The target was a DUF2202 domain-containing protein.

Target sequence: MAINEEYKARAIYREVLDQFGPIDPFTWILRDEQMHVNWLSNLHTKYGLKVPQDQWSGNVALDLDSKQQACELGAQAETDNAAAYDDMLPQITHSDIASTFTKLRDVSQYRHLPAFQRWADIYESIGE

Starting minibinder: SEEERRRARIRELEALIEEVSRAIDELDDDEEMSNIKEQLAAVKRAIASVDISSELADRILDAAMAELENMLGYLEHLIAKKDDDDDDDDQ

Predicted structure:
């Protein structure tokens, strides 16, 4: 279920912000993840489907030693999300759902992943 | 001097910021654009705060450049998609 992928990402990034404070790029990426959850929730409602419960919120335990490691985790999460959407897209018959999934894949692959990679490099350079 | 070079880089970044701002203005003002505006504001603050005498200045400016270029590339993609929808009416 696609909304669960966004729930998971949101929970992970929220936990990072709880541990490290408001660090880049997690601040603006978390806002994007909330927007993505809202988009998928709206699709469920449009098709008369019950919005699945978020089983990830508050249920993520991260043992992170550094901001660099947090960014590397974020990069992996975005890679996994993009791959998940690529796996789901051939099965989608409704054009509005396909358009939304394509958008979410593109954001993960082309916005969020490069941001996490840049910030992992920055934190490595400054020893954080 | 290194400081003169870094000031020139900041001017280049400011021009790129204006280019990103213009690209945002070409798109509908929705929640996604609101989030991108917040990202742009953060980049502006980082550039304004850079210590041009510091050895870390170039890394900060490199990061700002890369972030702005990524933002612009994404926005140009969205603009092209909007224009492509307009061209499809002619087919």

All structures and shifts in binding described here were predicted by computation, and none was observed experimentally.

The first candidate, p.Arg45Ala + p.His77Phe, made the modelled interaction much stronger. In the binder's third helix, His77 had only grazed target Asp106, whereas Phe77 lay against both Asp106 and Tyr110. Binder Glu67 also gained contact with target Trp119. Position 45, in the second helix, had no lasting contact before or after, so better burial of a nonpolar ring at 77 was the likelier explanation, though neither change was tested alone. This candidate became the template.

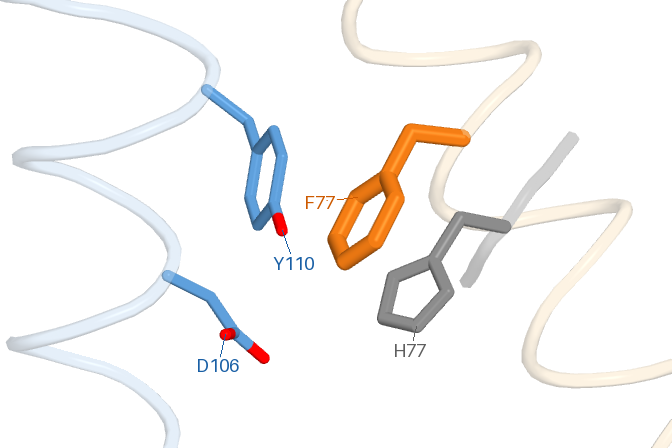
The p.His77Phe change beside target Asp106 and Tyr110, with the old side chain gray, the new one orange and target residues blue. Throughout, dashed lines are the polar contacts of just the one model drawn; the text follows the consensus of the predictions, so the two can differ.

With p.Ile36Phe + p.Ala63Trp, the modelled interaction became much weaker, and the template stayed. Phe36 rested on target Arg111 as isoleucine had. Trp63 pressed against target Asp24 and Trp119, which alanine had scarcely reached, and hydrogen-bonded to Asp24, but binder Glu32 lost its packing against target Lys103. The added bulk may have bought local contacts at the expense of the overall fit.

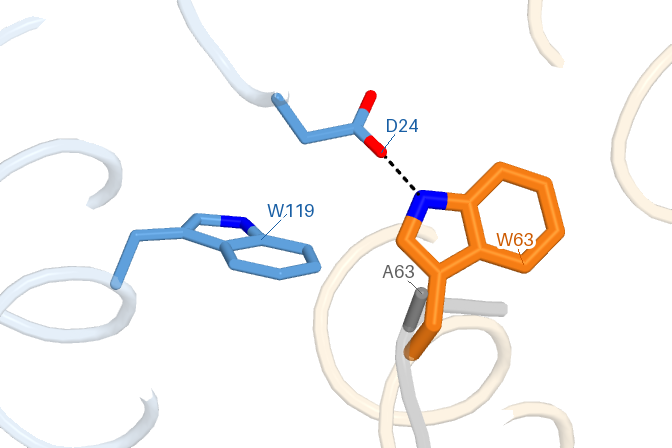
The p.Ala63Trp change beside target Asp24 and Trp119.

The pair p.Arg59Phe + p.Asp89Ala also weakened the modelled interaction greatly, leaving the binder without a reliable placement. Arg59 had formed a salt bridge with target Glu128, which an uncharged ring could not replace. Since Asp89 had made no stable contact, losing that bridge seemed the more probable cause.

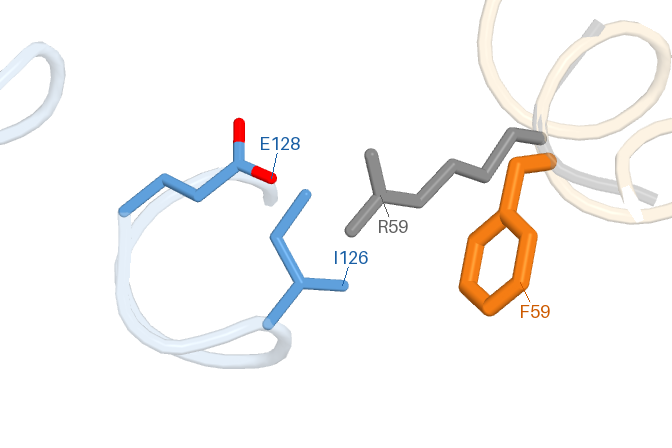
The p.Arg59Phe change, overlaid on the template's pose, with target Ile126 and Glu128.

Next, p.Gln39Pro + p.Glu67Thr gave a far weaker modelled interaction and no dependable binding geometry. Gln39 had lain against target Trp28 and hydrogen-bonded to Arg111, while Glu67 had leaned on target Trp119. Proline could not donate that bond and might have distorted the second helix, and threonine had less reach than glutamate.

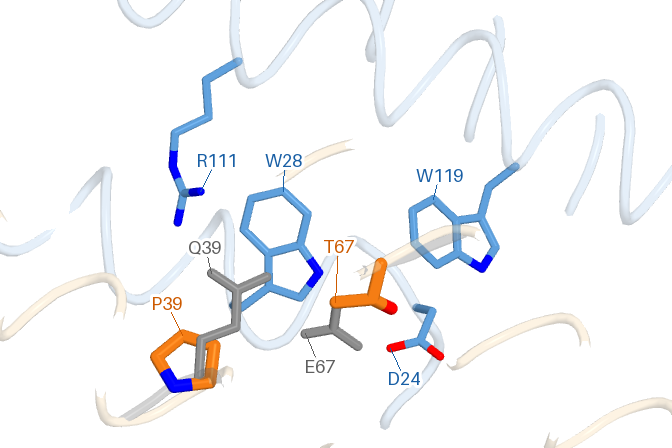
The changes p.Gln39Pro + p.Glu67Thr, overlaid on the template's pose, with target Asp24, Trp28, Arg111 and Trp119.

For p.Ile36Tyr + p.Met71Trp, the modelled interaction was much weaker. Ile36 had sat against target Arg111, but Tyr36 only skimmed it, along with Asp32 and Val107, while Trp71 met Arg111 more fully than methionine had. Contacts shifted elsewhere too: binder Glu32 reached target Trp39, and binder Gln39 and Arg59 hydrogen-bonded to target Asp32 and Ser125, respectively. Those gains apparently did not offset losing the salt bridges from binder Arg59 and Glu69 to target Glu128 and Arg118, and the contact of binder Glu67 with target Trp119.

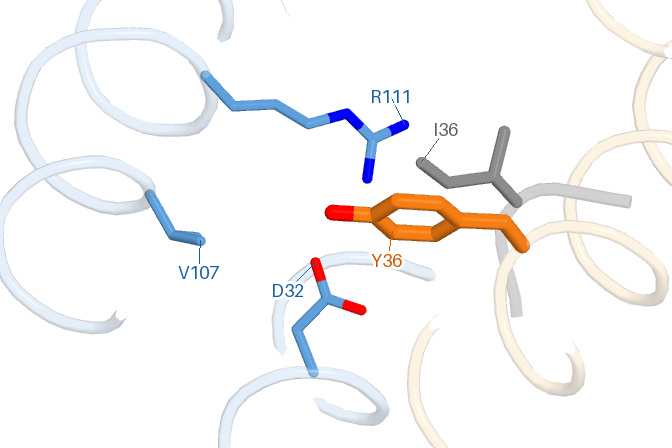
The p.Ile36Tyr change beside target Asp32, Val107 and Arg111.

Introducing p.Glu67Asn + p.Asn70Gly sharply weakened the modelled interaction, and the binder's position became uncertain. Asn70 had hydrogen-bonded to the backbone of target Arg111 and rested on Ala115. Glycine removed that side chain and probably loosened the helix, while the shorter Asn67 may have fallen short of target Trp119.

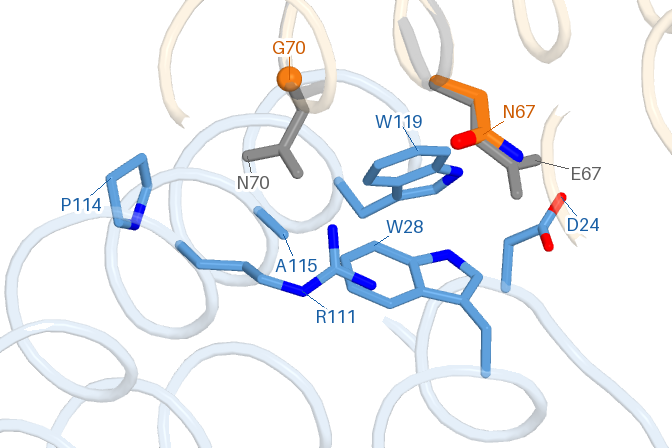
The changes p.Glu67Asn + p.Asn70Gly, overlaid on the template's pose, with target Asp24, Trp28, Arg111, Pro114, Ala115 and Trp119.

The candidate p.Ala66Tyr + p.Glu67Met had a much weaker modelled interaction and could not be placed with confidence. Ala66 had fitted against target Arg118 and Trp119, where tyrosine may have lacked room. Methionine removed the negative charge that Glu67 held near target Asp24, but any relief from repulsion did not rescue the pair.

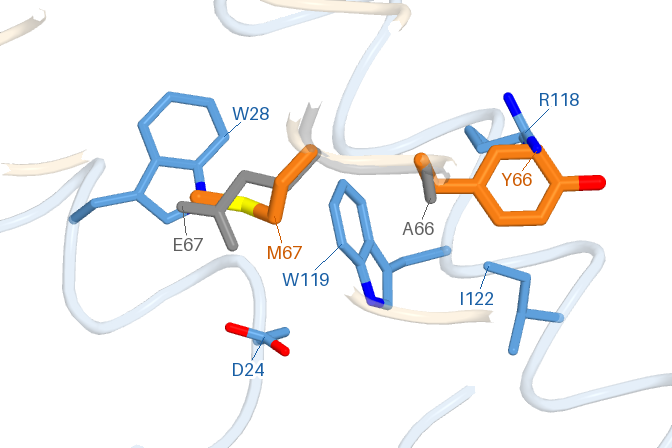
The changes p.Ala66Tyr + p.Glu67Met, overlaid on the template's pose, with target Asp24, Trp28, Arg118, Trp119 and Ile122.

After p.Glu31Asp + p.Ala63Phe, the modelled interaction was again far weaker, with no trustworthy arrangement of the chains. Glu31 had lain along target Met35 and hydrogen-bonded to Trp39, a reach that aspartate, one carbon shorter, might not manage. Phe63, like the earlier tryptophan, put a large ring where alanine had brushed target Asp24 and Trp119.

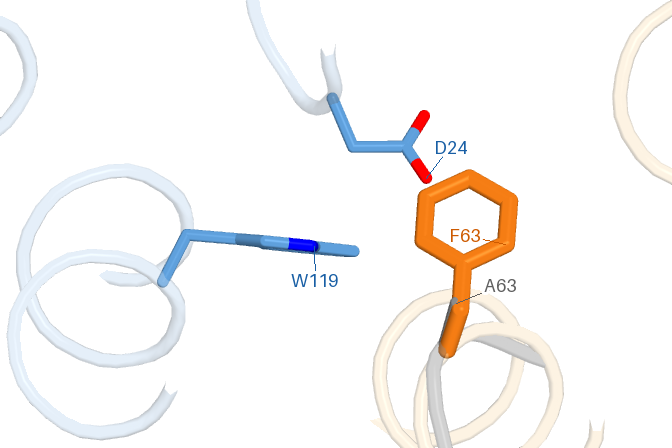
The p.Ala63Phe change, overlaid on the template's pose, with target Asp24 and Trp119.

Combining p.Arg59Lys + p.Phe77Tyr made the modelled interaction weaker. Lys59 kept the positive charge but settled against target Ile126 without the bridge to Glu128. Tyr77 retained the packing against target Asp106 and Tyr110 and added a hydrogen bond to Asp106. Either the lost bridge or the cost of taking the hydroxyl out of water could have outweighed that bond.

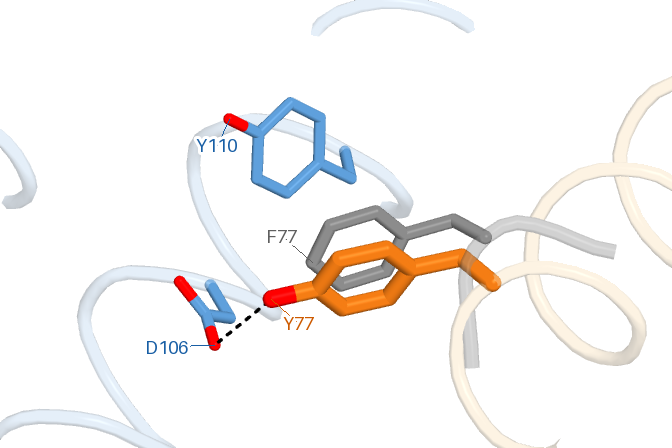
The p.Phe77Tyr change beside target Asp106 and Tyr110.

With p.Asn35Ala + p.Ala63Gly, the modelled interaction grew stronger. Asn35 had lightly touched target Arg31, Asp32 and Met35, and alanine still brushed the latter two. At binder position 63, glancing contacts moved from target Asp24 and Trp119 to Trp119 and Ile122. These contacts did not explain the gain. Smaller residues may have let the helices seat better, since binder Glu67 now hydrogen-bonded to target Trp28 and Trp119. Both changes entered the template.

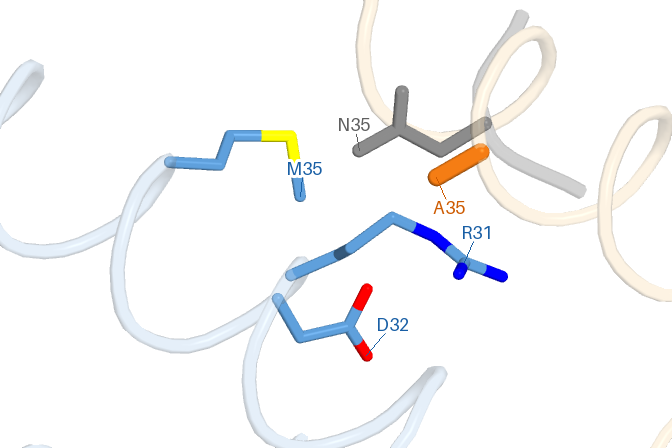
The p.Asn35Ala change beside target Arg31, Asp32 and Met35.

On this template, p.Ala42Glu + p.Ile47Val left the modelled interaction essentially unchanged. Glu42 formed a salt bridge with target Arg31 where alanine had no persistent contact, and position 47 made none either way. The bridge may have added little because binder Glu38 already paired with that arginine. Neither change was kept.

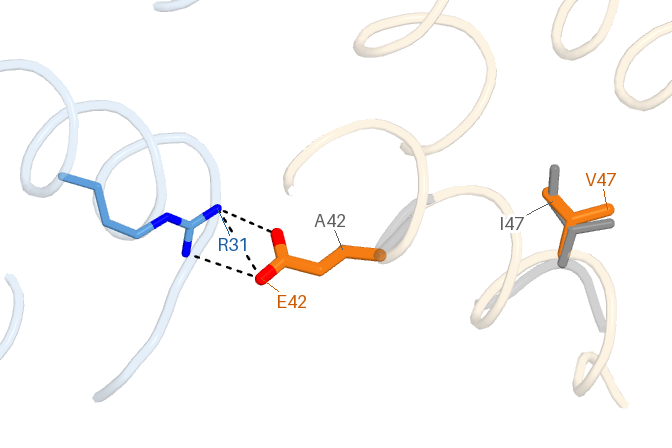
The changes p.Ala42Glu + p.Ile47Val, with target Arg31.

The combination p.Arg59Phe + p.Glu67Asn greatly weakened the modelled interaction and gave no convincing placement. In the template, Arg59 lay against target Ile126 and bridged to Glu128, despite the nearby positive charge of target Lys67. Binder Glu67 both touched and hydrogen-bonded to target Trp28 and Trp119. Two polar anchors were therefore probably compromised together.

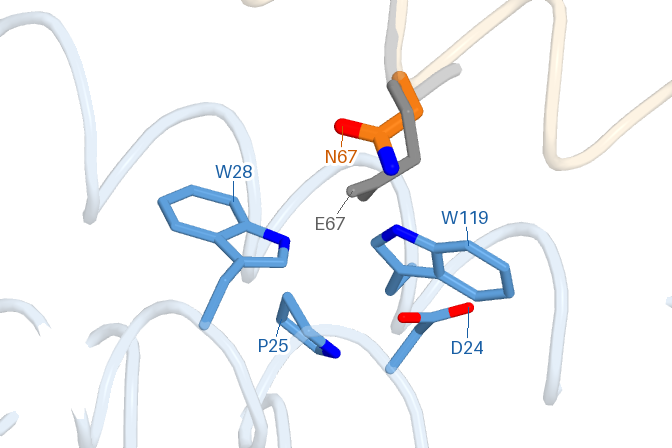
The p.Glu67Asn change, overlaid on the template's pose, with target Asp24, Pro25, Trp28 and Trp119.

Under p.Glu31Asp + p.Arg59Phe, the modelled interaction became much weaker, and the binder docked differently. Asp31 held no consistent contact where glutamate had engaged target Met35 and Trp39. Phe59 grazed target Arg31 and Met35, having left the arginine's partners, Ile126 and Glu128. This suggested that one or both original residues helped set the binder's orientation.

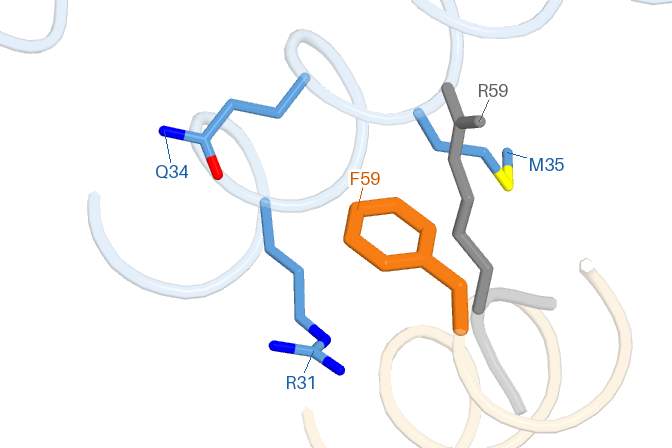
The p.Arg59Phe change, with the template binder overlaid on the candidate's pose, beside target Arg31, Gln34 and Met35.

The changes p.Arg59Tyr + p.Tyr74Ile produced a far weaker modelled interaction, with the docking unresolved. Tyr74 had spread across target Val107, Tyr110 and Arg111 and hydrogen-bonded to Lys103. Isoleucine offered neither the broad ring nor the hydroxyl, and Tyr59 lacked the charge to pair with target Glu128, so either could have been responsible.

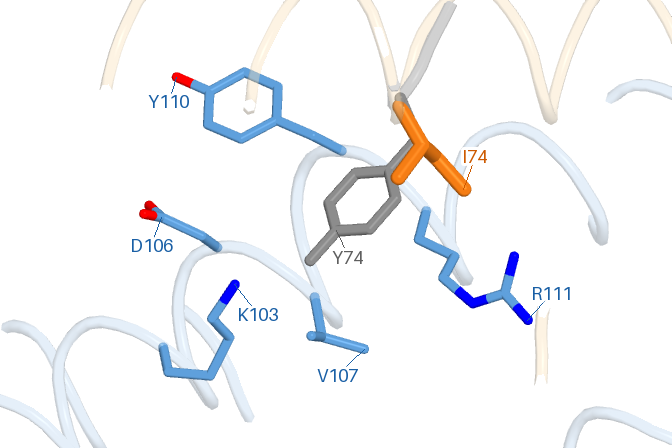
The p.Tyr74Ile change, overlaid on the template's pose, with target Lys103, Asp106, Val107, Tyr110 and Arg111.

With p.Glu31Asp + p.Glu32Asn, the modelled interaction weakened greatly, and no well-defined complex emerged. Glu32 had rested against target Lys103 and formed a salt bridge with it, which neutral asparagine could not do. Shortening binder Glu31 may also have cost its hydrogen bond to target Trp39.

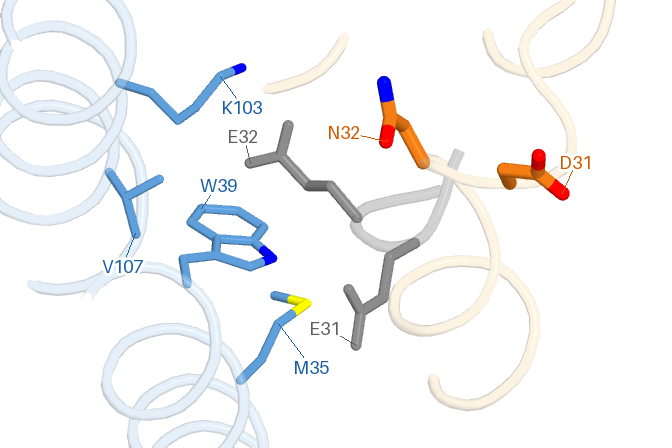
The changes p.Glu31Asp + p.Glu32Asn, overlaid on the template's pose, with target Met35, Trp39, Lys103 and Val107.

For p.Glu31Tyr + p.Tyr74Leu, the result was a much weaker modelled interaction and an uncertain orientation. Tyr31 replaced the carboxylate that had bonded to target Trp39 with a bulky ring. Leu74 remained hydrophobic but could not hydrogen-bond to target Lys103, and probably covered less of Val107, Tyr110 and Arg111.

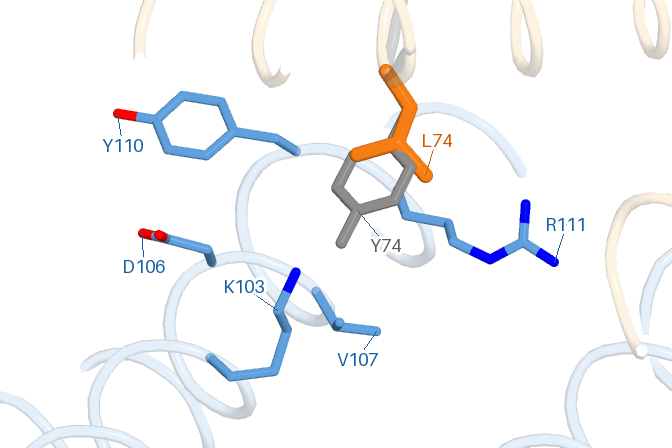
The p.Tyr74Leu change, overlaid on the template's pose, with target Lys103, Asp106, Val107, Tyr110 and Arg111.

The pair p.Glu38Val + p.Glu67Lys left the modelled interaction far weaker, without a credible placement. Valine could not keep the salt bridge from Glu38 to target Arg31. The new lysine might have suited nearby target Asp24, but it could not accept hydrogen bonds from the indoles of target Trp28 and Trp119 as glutamate had.

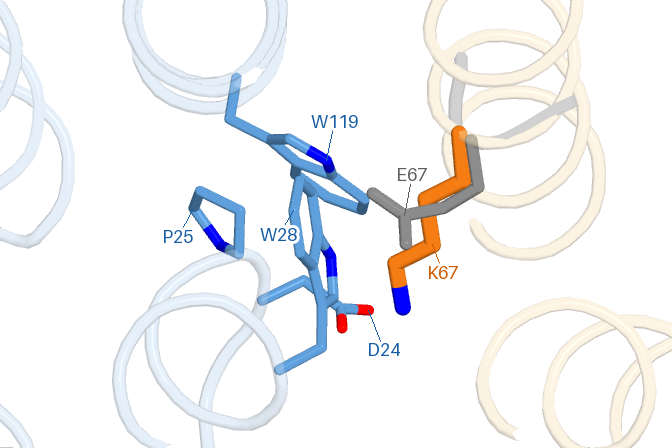
The p.Glu67Lys change, overlaid on the template's pose, with target Asp24, Pro25, Trp28 and Trp119.

The best design overall carried p.Asn35Ala + p.Arg45Ala + p.Ala63Gly + p.His77Phe, and its modelled interaction was much stronger than that of the starting binder, with a confidently predicted interface.

Final sequence: SEEERRRARIRELEALIEEVSRAIDELDDDEEMSAIKEQLAAVKAAIASVDISSELADRILDGAMAELENMLGYLEFLIAKKDDDDDDDDQ

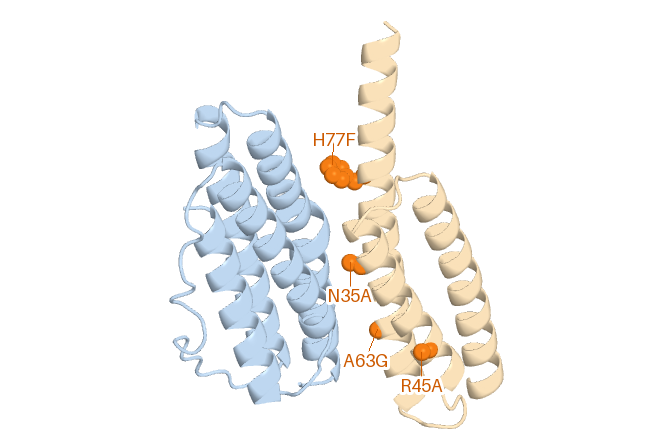
The whole final complex, with the target pale blue, the binder pale orange and side chains that differ from the start as orange spheres.

The predictions favored a binder with aromatic packing supported by polar anchors on two helices, although paired changes left each residue's share uncertain. On the third helix, they favored Tyr74 over target Val107, Tyr110 and Arg111, Phe77 against target Asp106 and Tyr110, and Asn70 bonding to the target backbone. Binder Glu67 served target Trp28 and Trp119, while binder Arg59, Glu69 and Lys81 paired with target Glu128, Arg118 and Asp106, respectively. On the second helix, the preference was for glutamates at 31, 32 and 38, reaching target Trp39, Lys103 and Arg31, with Ile36 and Gln39 against target Arg111. Small residues suited binder positions 35, 63 and 66. The predictions went against candidates that put large rings at 36, 63 or 66, removed the ring at 74, or shortened or neutralized the polar anchors, and an extra hydrogen bond or salt bridge was no assurance of a stronger modelled interaction.